Scientist: The binder covers a largely helical surface, where nonpolar side chains sit among charged ones, on a response regulator receiver domain-containing protein from Arenibacter.

The target sequence is MNHKNVLVVENSILDAILIKEAFNHKGIPCNVHLAQSGKEAMDFFKEQGLTLFSNSLDLVLINEELTQVGEVDLIASIKEKAATMVPIIVLTDTKDQSQQSQAPGANSYLAKPLEVTDFVNMINKVKNYWLEVVC

The starting minibinder is SEAEETFASSEKAGQIRRALEEIVDRFEDEAGDDREEIDRLERLLGGSDDLVARAMRAALDFVRDLIDQ

This is the structural model for those sequences.
């Protein structure tokens, strides 16, 4: 059975754990890789390079605050390094919608819900749509 | 089920999330106080097994492990 490979780039460890649990809840089995910074995400691709994971990355969730690593656009870097066209979902602050349309390259921009229940349920819907419907 | 509906209440989940965030953000000056708060949060979480409850339990377990190190 093939696990779906998911990269989560999120500096809040609590949010990262919630996301990981939502992906590991029922349905398609997932290998969830957590990076707490854009630099960790970049290092992941350097260290895991041309491994099976990089050739089969199925979904990326990125906190908008982590998409710029120095002068490097993380989304662009991921799209260059992934062997396939991988969906990239950007999680944004609910208070700043003007920035959502100015980060090109992402498949979708989702505002983090203020209520944690809504956040976990939203992530579960992201899993179901991008890993079960689109794939 | 009534258990899934009860915990899926955003009020309880919100309370637990905020408490855990405070513990994580502060490093904590005294481990004893944090352990008492974690025990309280475990009682608040209860035995529900719906998605939100499982996610909150994972977060709670992580923070407990962090404090115990």
């Amino acid at each position: 059975m093939n696990h779906k490979n998911v990269l989560v780039v999120e500096n809040s460890i609590l949010d990262a754990i919630l996301i990981k649990e939502a992906f590991n809840h029922k349905g398609i089995p997932c290998n969830v890789h957590l990076a707490q910074s854009g630099k960790e995400a970049m290092d992941f691709f350097k260290e895991q390079g041309l491994t099976l994971f990089s050739n089969s990355l199925d979904l990326v969730l990125i906190n908008e605050e982590l998409t710029q690593v120095g002068e490097v656009d993380l989304i662009a870097s991921i799209k260059e390094k992934a062997a396939t066209m991988v969906p990239i979902i950007v999680l944004t602050d609910t208070k700043d919608q003007s920035q959502q349309s100015q980060a090109p390259g992402a498949n979708s921009y989702l505002a983090k819900p203020l209520e944690v229940t809504d956040f976990v349920n939203m992530i579960n819907k992201v899993k179901n749509y991008w890993l079960e419907v689109v794939c | 089920s009534e258990a899934e509906e009860t915990f899926a209440s955003s009020e309880k989940a919100g309370q637990i999330r905020r408490a855990l965030e405070e513990i994580v953000d502060r490093f904590e000056d005294e481990a004893g106080d944090d352990r008492e708060e974690i025990d309280r949060l475990e009682r608040l979480l209860g035995g529900s097994d719906d998605l939100v409850a499982r996610a909150m339990r994972a977060a709670l377990d992580f923070v407990r492990d962090l404090i115990d190190q």

How do they meet?

Colleague: All the complexes here are modeled, so every binding outcome is a prediction. In the binder's helix 1, R17, L20 and V24 gather around target L14, and R17 forms a salt bridge with target D15. Helix 3 runs from target N124 and H25, past V120, to I13 and I17. This design is our first reference.

Scientist: The first candidate has the binder substitutions E21Q and A59E. What happens?

Colleague: Predicted affinity is lower, and no reliable pose emerges. Binder E21 in helix 1 grazes target L14, while A59 in helix 3 lies near target L14, I17 and L18. A charge may be unwelcome beside those nonpolar residues, but either substitution could be responsible.

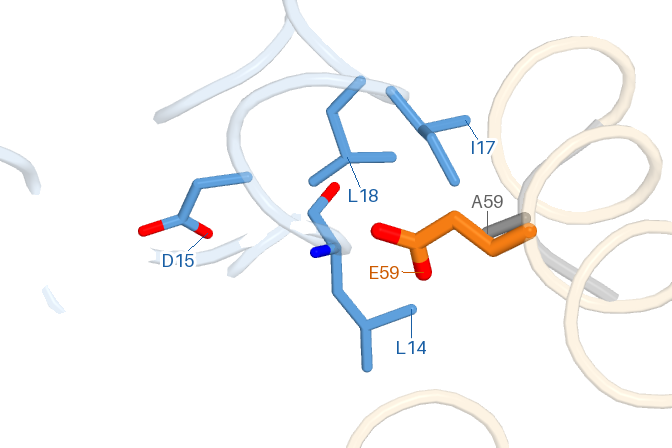
A59E is shown with target L14, D15, I17 and L18, with the old side chain gray, the new one orange and target residues blue. The close-ups each come from a single predicted structure, whose polar contacts are dashed; the discussion ignores those that don't recur across predictions.

Scientist: What about G14T with L51V?

Colleague: This pair lowers predicted affinity and leaves the pose uncertain. Binder G14 in helix 1 sits close to target V116, and L51 in helix 3 rests against target H25, V120 and N124. Threonine may crowd the first spot, or valine may fall short at the second.

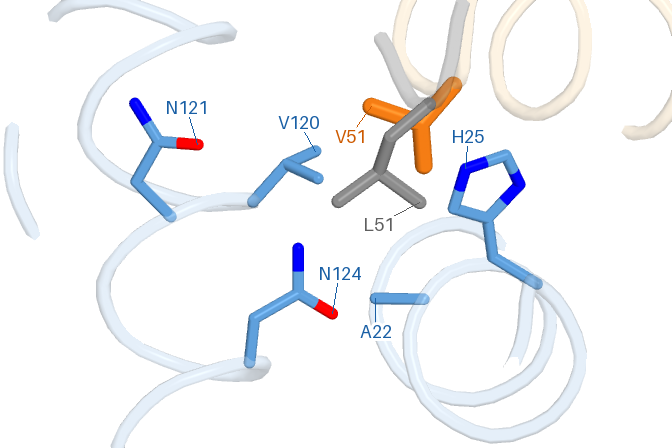
L51V is shown with target A22, H25, V120, N121 and N124.

Scientist: And A13Q with V52L?

Colleague: Predicted affinity falls, again without a dependable pose. Binder A13 in helix 1 brushes target V116 and T117, and V52 in helix 3 fits against target T117 and V120. Both replacements are larger, so crowding is plausible.

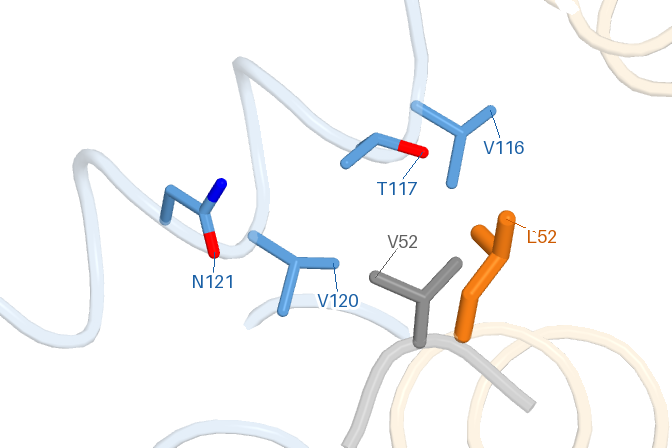
V52L is shown with target V116, T117, V120 and N121.

Scientist: Does E4D make a difference?

Colleague: Predicted affinity is essentially unchanged, so the reference stays. Neither acidic side chain makes lasting contact with the target from this loop near the binder's N-terminus.

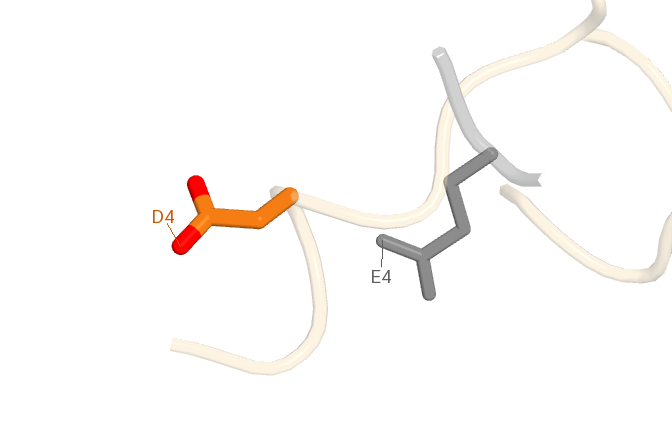
E4D is shown with the old binder laid onto the new pose and no target residue close enough to draw.

Scientist: How do E36R and F62Y fare together?

Colleague: Predicted affinity is much higher, and this becomes the reference. In helix 3, tyrosine keeps phenylalanine's contacts with target I13 and I17 while adding a hydroxyl. Position 36 in helix 2 reverses charge but stays off the interface. Binder L51 also gains contact with target A22. Neither substitution can be credited alone.

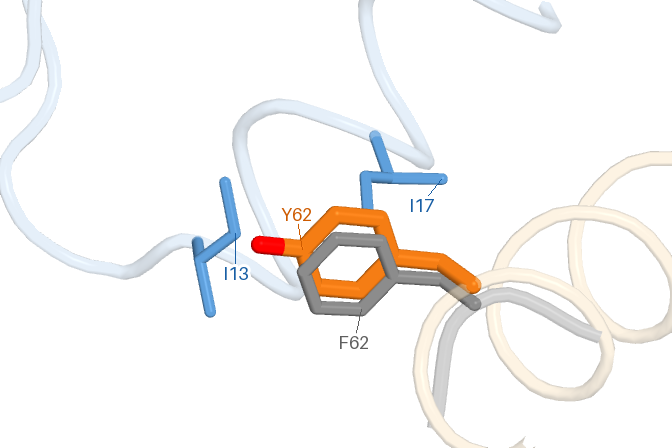
F62Y is shown with target I13 and I17.

Scientist: What do G14Y and M56R do?

Colleague: They lower predicted affinity sharply, and the binder cannot be placed with confidence. Binder G14 skims target V116, as does M56 in helix 3, which also borders target L18. A ring may not fit in place of glycine, and arginine brings charge into nonpolar surroundings.

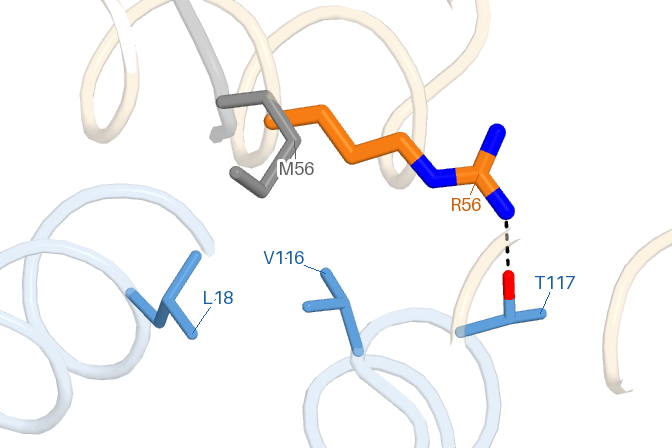
M56R is shown with target L18, V116 and T117.

Scientist: Suppose we combine A58Y and Y62I?

Colleague: Predicted affinity is lower. In helix 3, position 58 trades target E21 for I17, while isoleucine at 62 keeps only target I13. The pose shifts, with new hydrogen bonds from the binder's A8 and S9 backbone to target T117, and from R17 to the target's P113 backbone. Binder V24 loses target L14, and L51 loses target A22 and V120. The new bonds apparently do not repay the lost packing.

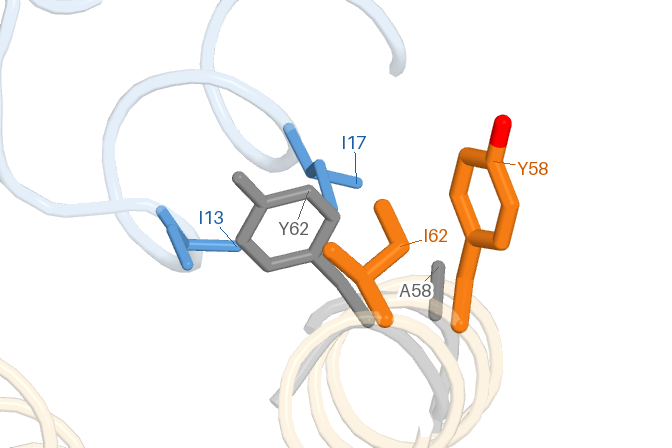
Y62I and A58Y are shown with target I13 and I17, with the old binder laid onto the new pose.

Scientist: And R54A with Y62R?

Colleague: The result is a much lower predicted affinity. Binder R54 in helix 3 lightly contacts target E21 and H25, whereas alanine only grazes H25. Arginine at 62 keeps target I17 but loses I13, and binder E21 settles against target L14. Removing a positive charge near a glutamate could hurt, as could adding one beside isoleucines.

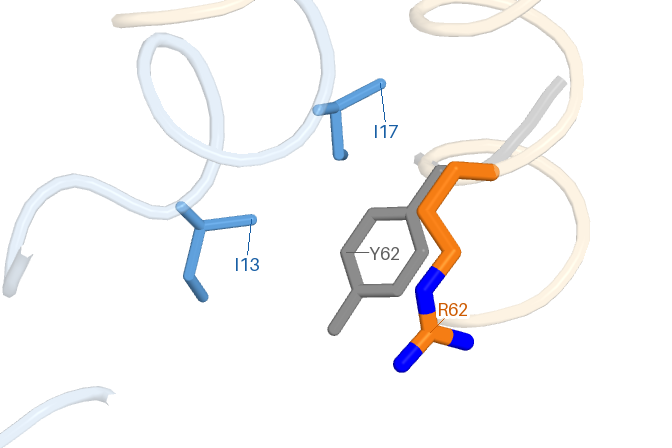
Y62R is shown with target I13 and I17.

Scientist: What does Y62A do alone?

Colleague: Predicted affinity drops steeply. Alanine retains target I17 but not I13. Binder V24 moves from target L14 to I13, and L51 loses target A22. Binder S10 gains a hydrogen bond to target T117, and binder E21 closes on target L14. In this reference, tyrosine seems to support packing beyond its own site.

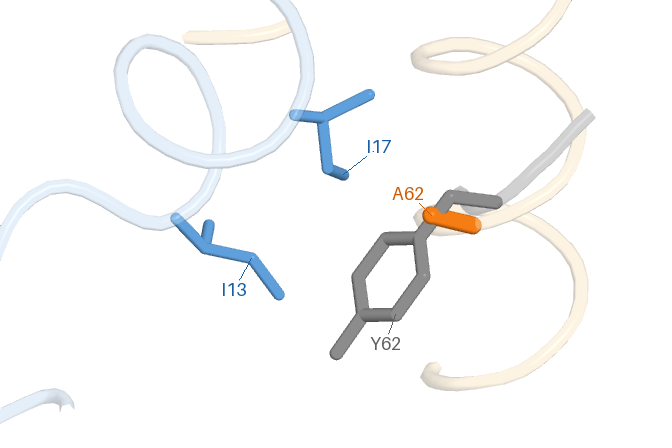
Y62A is shown with target I13 and I17.

Scientist: How about M56L?

Colleague: Predicted affinity is higher, making this the reference. Both side chains only brush target L18 and V116, so the contacts don't explain the gain. Leucine is less flexible and suits a helix, which might help.

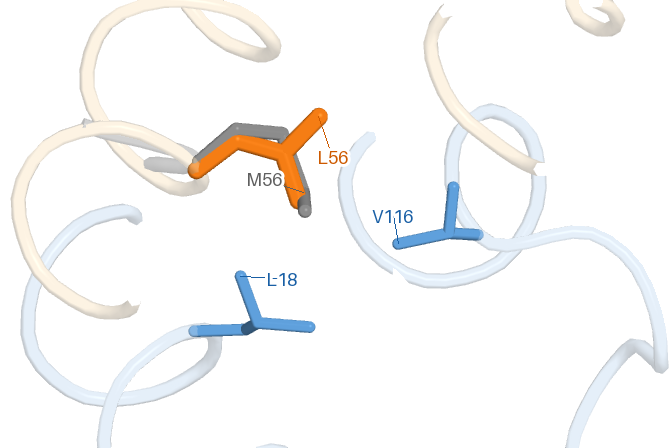
M56L is shown with target L18 and V116.

Scientist: What follows from S10P?

Colleague: A lower predicted affinity. Serine and proline both skim target E115 and T117 from helix 1. Proline lacks a backbone amide hydrogen and restricts the chain, but the contacts reveal no cause.

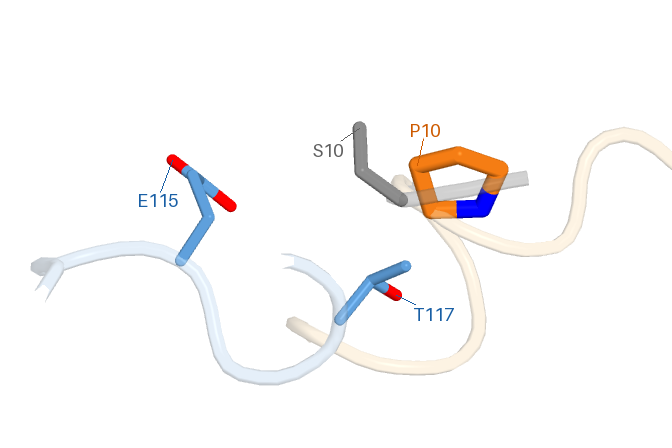
S10P is shown with target E115 and T117.

Scientist: And R17N with L20M, both in helix 1?

Colleague: Predicted affinity goes down. Asparagine keeps target V116 but loses arginine's contact with target L14 and its salt bridge to D15. Methionine at 20 only grazes target L14, which leucine lay against, though binder E21 moves closer to it. Losing arginine's reach and charge is a plausible cause, but it isn't isolated.

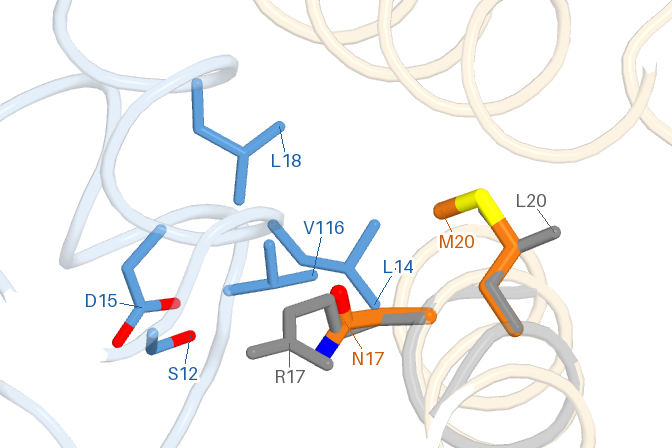
R17N and L20M are shown with target S12, L14, D15, L18 and V116.

Scientist: What about T6I and E21D in the binder?

Colleague: Predicted affinity rises, and both carry into the new reference. Loop position 6 has no steady target contact before or after. Aspartate at 21 brushes target L14 just as glutamate does, while binder L20 loses its packing there. These contacts leave the improvement unexplained.

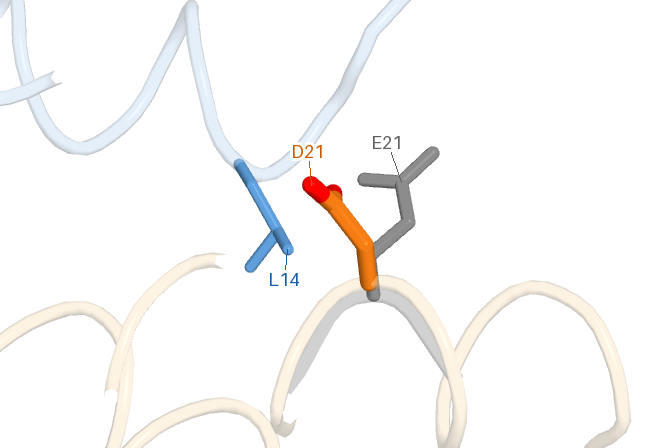
E21D is shown with target L14.

Scientist: How does S10P fare alongside G47D?

Colleague: Predicted affinity is far lower. Serine grazes target T117, and proline grazes E115 as well. Loop position 47 stays off the interface with either residue. Glycine allows turns that other residues find difficult, so the cost might lie within the binder.

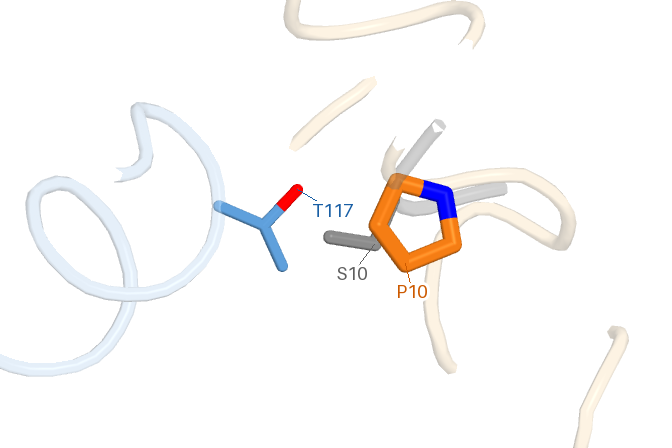
S10P is shown with target T117.

Scientist: And A8I with E28D?

Colleague: This candidate has higher predicted affinity and becomes the reference. Both positions lie in loops and lack steady target contacts before and after. Binder E5, however, gains a salt bridge to target K26, so the effect may be indirect.

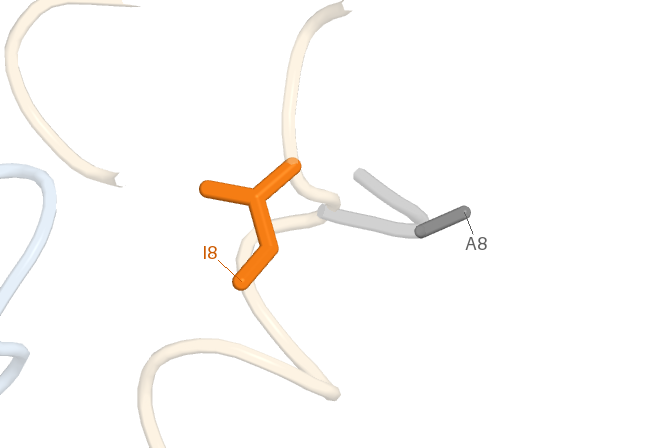
A8I is shown with the old binder laid onto the new pose and no target residue close enough to draw.

Scientist: What happens with L56A and A58G?

Colleague: Predicted affinity is much lower. The pose shifts: position 56 drifts from target L18 and V116 toward L14, and 58 leaves target E21 to graze I17. Binder A13 and A55 gain contacts with target V116 and I17 respectively, and R17 hydrogen-bonds to the target's L114 backbone. But the E5 salt bridge disappears, V24 loses target L14, and L51 loses target N124. Smaller side chains may seat helix 3 poorly, and glycine may loosen it.

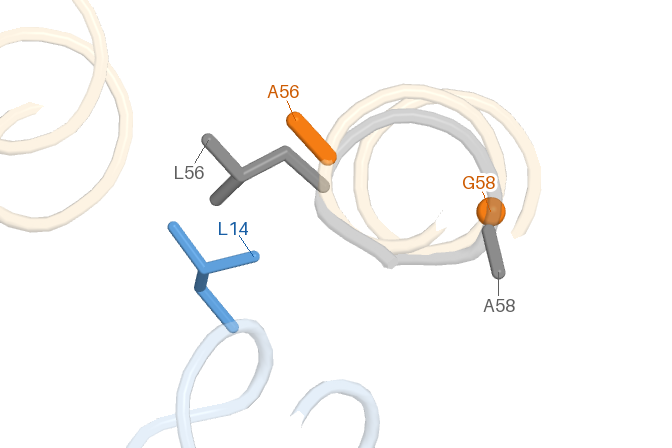
A58G and L56A are shown with target L14, with the old binder laid onto the new pose.

Scientist: What about Y62S?

Colleague: Predicted affinity is about the same, and the reference stays. Serine keeps target I17 and loses I13, as alanine does, but here binder L20 regains target L14. That might compensate, and the reference has changed since Y62A. A ring at 62 evidently isn't needed in every context.

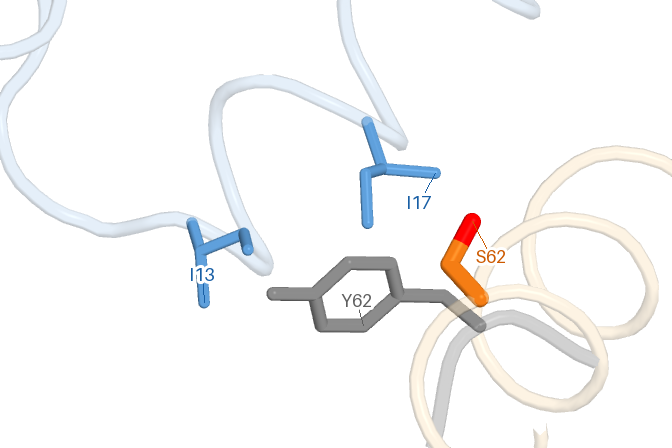
Y62S is shown with target I13 and I17.

Scientist: And L56V?

Colleague: It leaves predicted affinity roughly level, so leucine is retained. Valine brushes the same target residues, L18 and V116, suggesting that either branched nonpolar side chain serves.

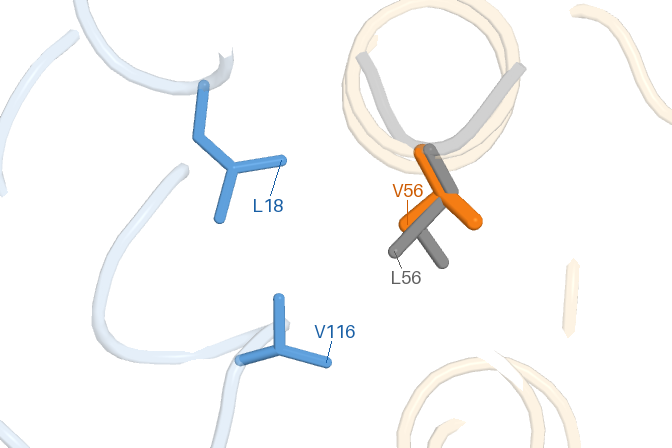
L56V is shown with target L18 and V116.

Scientist: What does S10P do with I67V?

Colleague: There is little change in predicted affinity, and neither is kept. Proline rests more fully on target T117 than serine does, while position 67 in helix 3 stays clear of the target. Proline's effect seems to depend on the surrounding sequence.

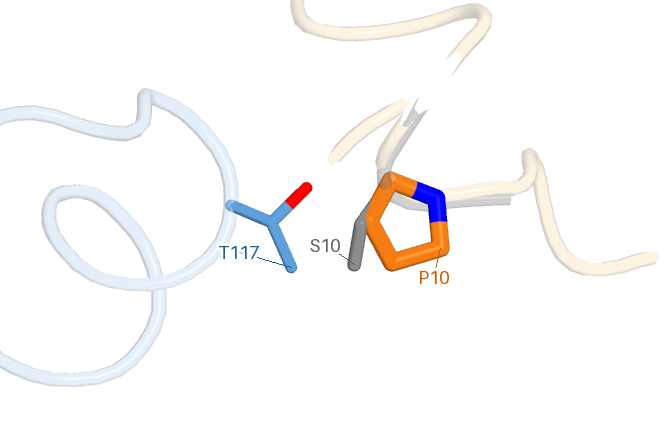
S10P is shown with target T117.

Scientist: Which design comes out best overall?

Colleague: The one carrying T6I, A8I, E21D, E28D, E36R, M56L and F62Y. Its predicted affinity is much higher than the starting design's, and its interface is confidently modeled.

Its sequence is SEAEEIFISSEKAGQIRRALDEIVDRFDDEAGDDRREIDRLERLLGGSDDLVARALRAALDYVRDLIDQ

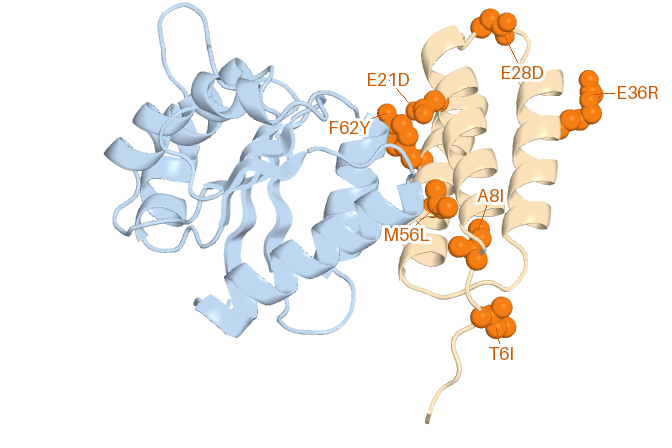
The whole final complex shows the target in pale blue, the binder in pale orange and side chains that differ from the start as orange spheres.

Scientist: So what does this target want from a binder?

Colleague: The predictions favor nonpolar packing with a few well-placed charges. Binder R17 offers a long side chain against target L14, L18 and V116, plus a charge for D15. Binder V24 also covers target L14, and E5 pairs with target K26.

On helix 3, they favor leucine at 51 against target A22, H25, V120 and N124, valine at 52 against T117 and V120, and arginine at 54 beside H25. Small alanines at 55 and 58 fit against target L18 and V120, and target E21, respectively. Position 56 suits leucine or valine. Tyrosine at 62 spans target I13 and I17, although serine is tolerated in the final sequence.

They argue against extra bulk at binder positions 13, 14 and 52, charge at 56, 59 and 62, shortening 17 or 51, and glycine or tyrosine at 58. Those warnings are tentative because they come from paired substitutions. Proline at 10 brings no predicted gain in any candidate, and alanine at 62 carries a large predicted cost where it is tried.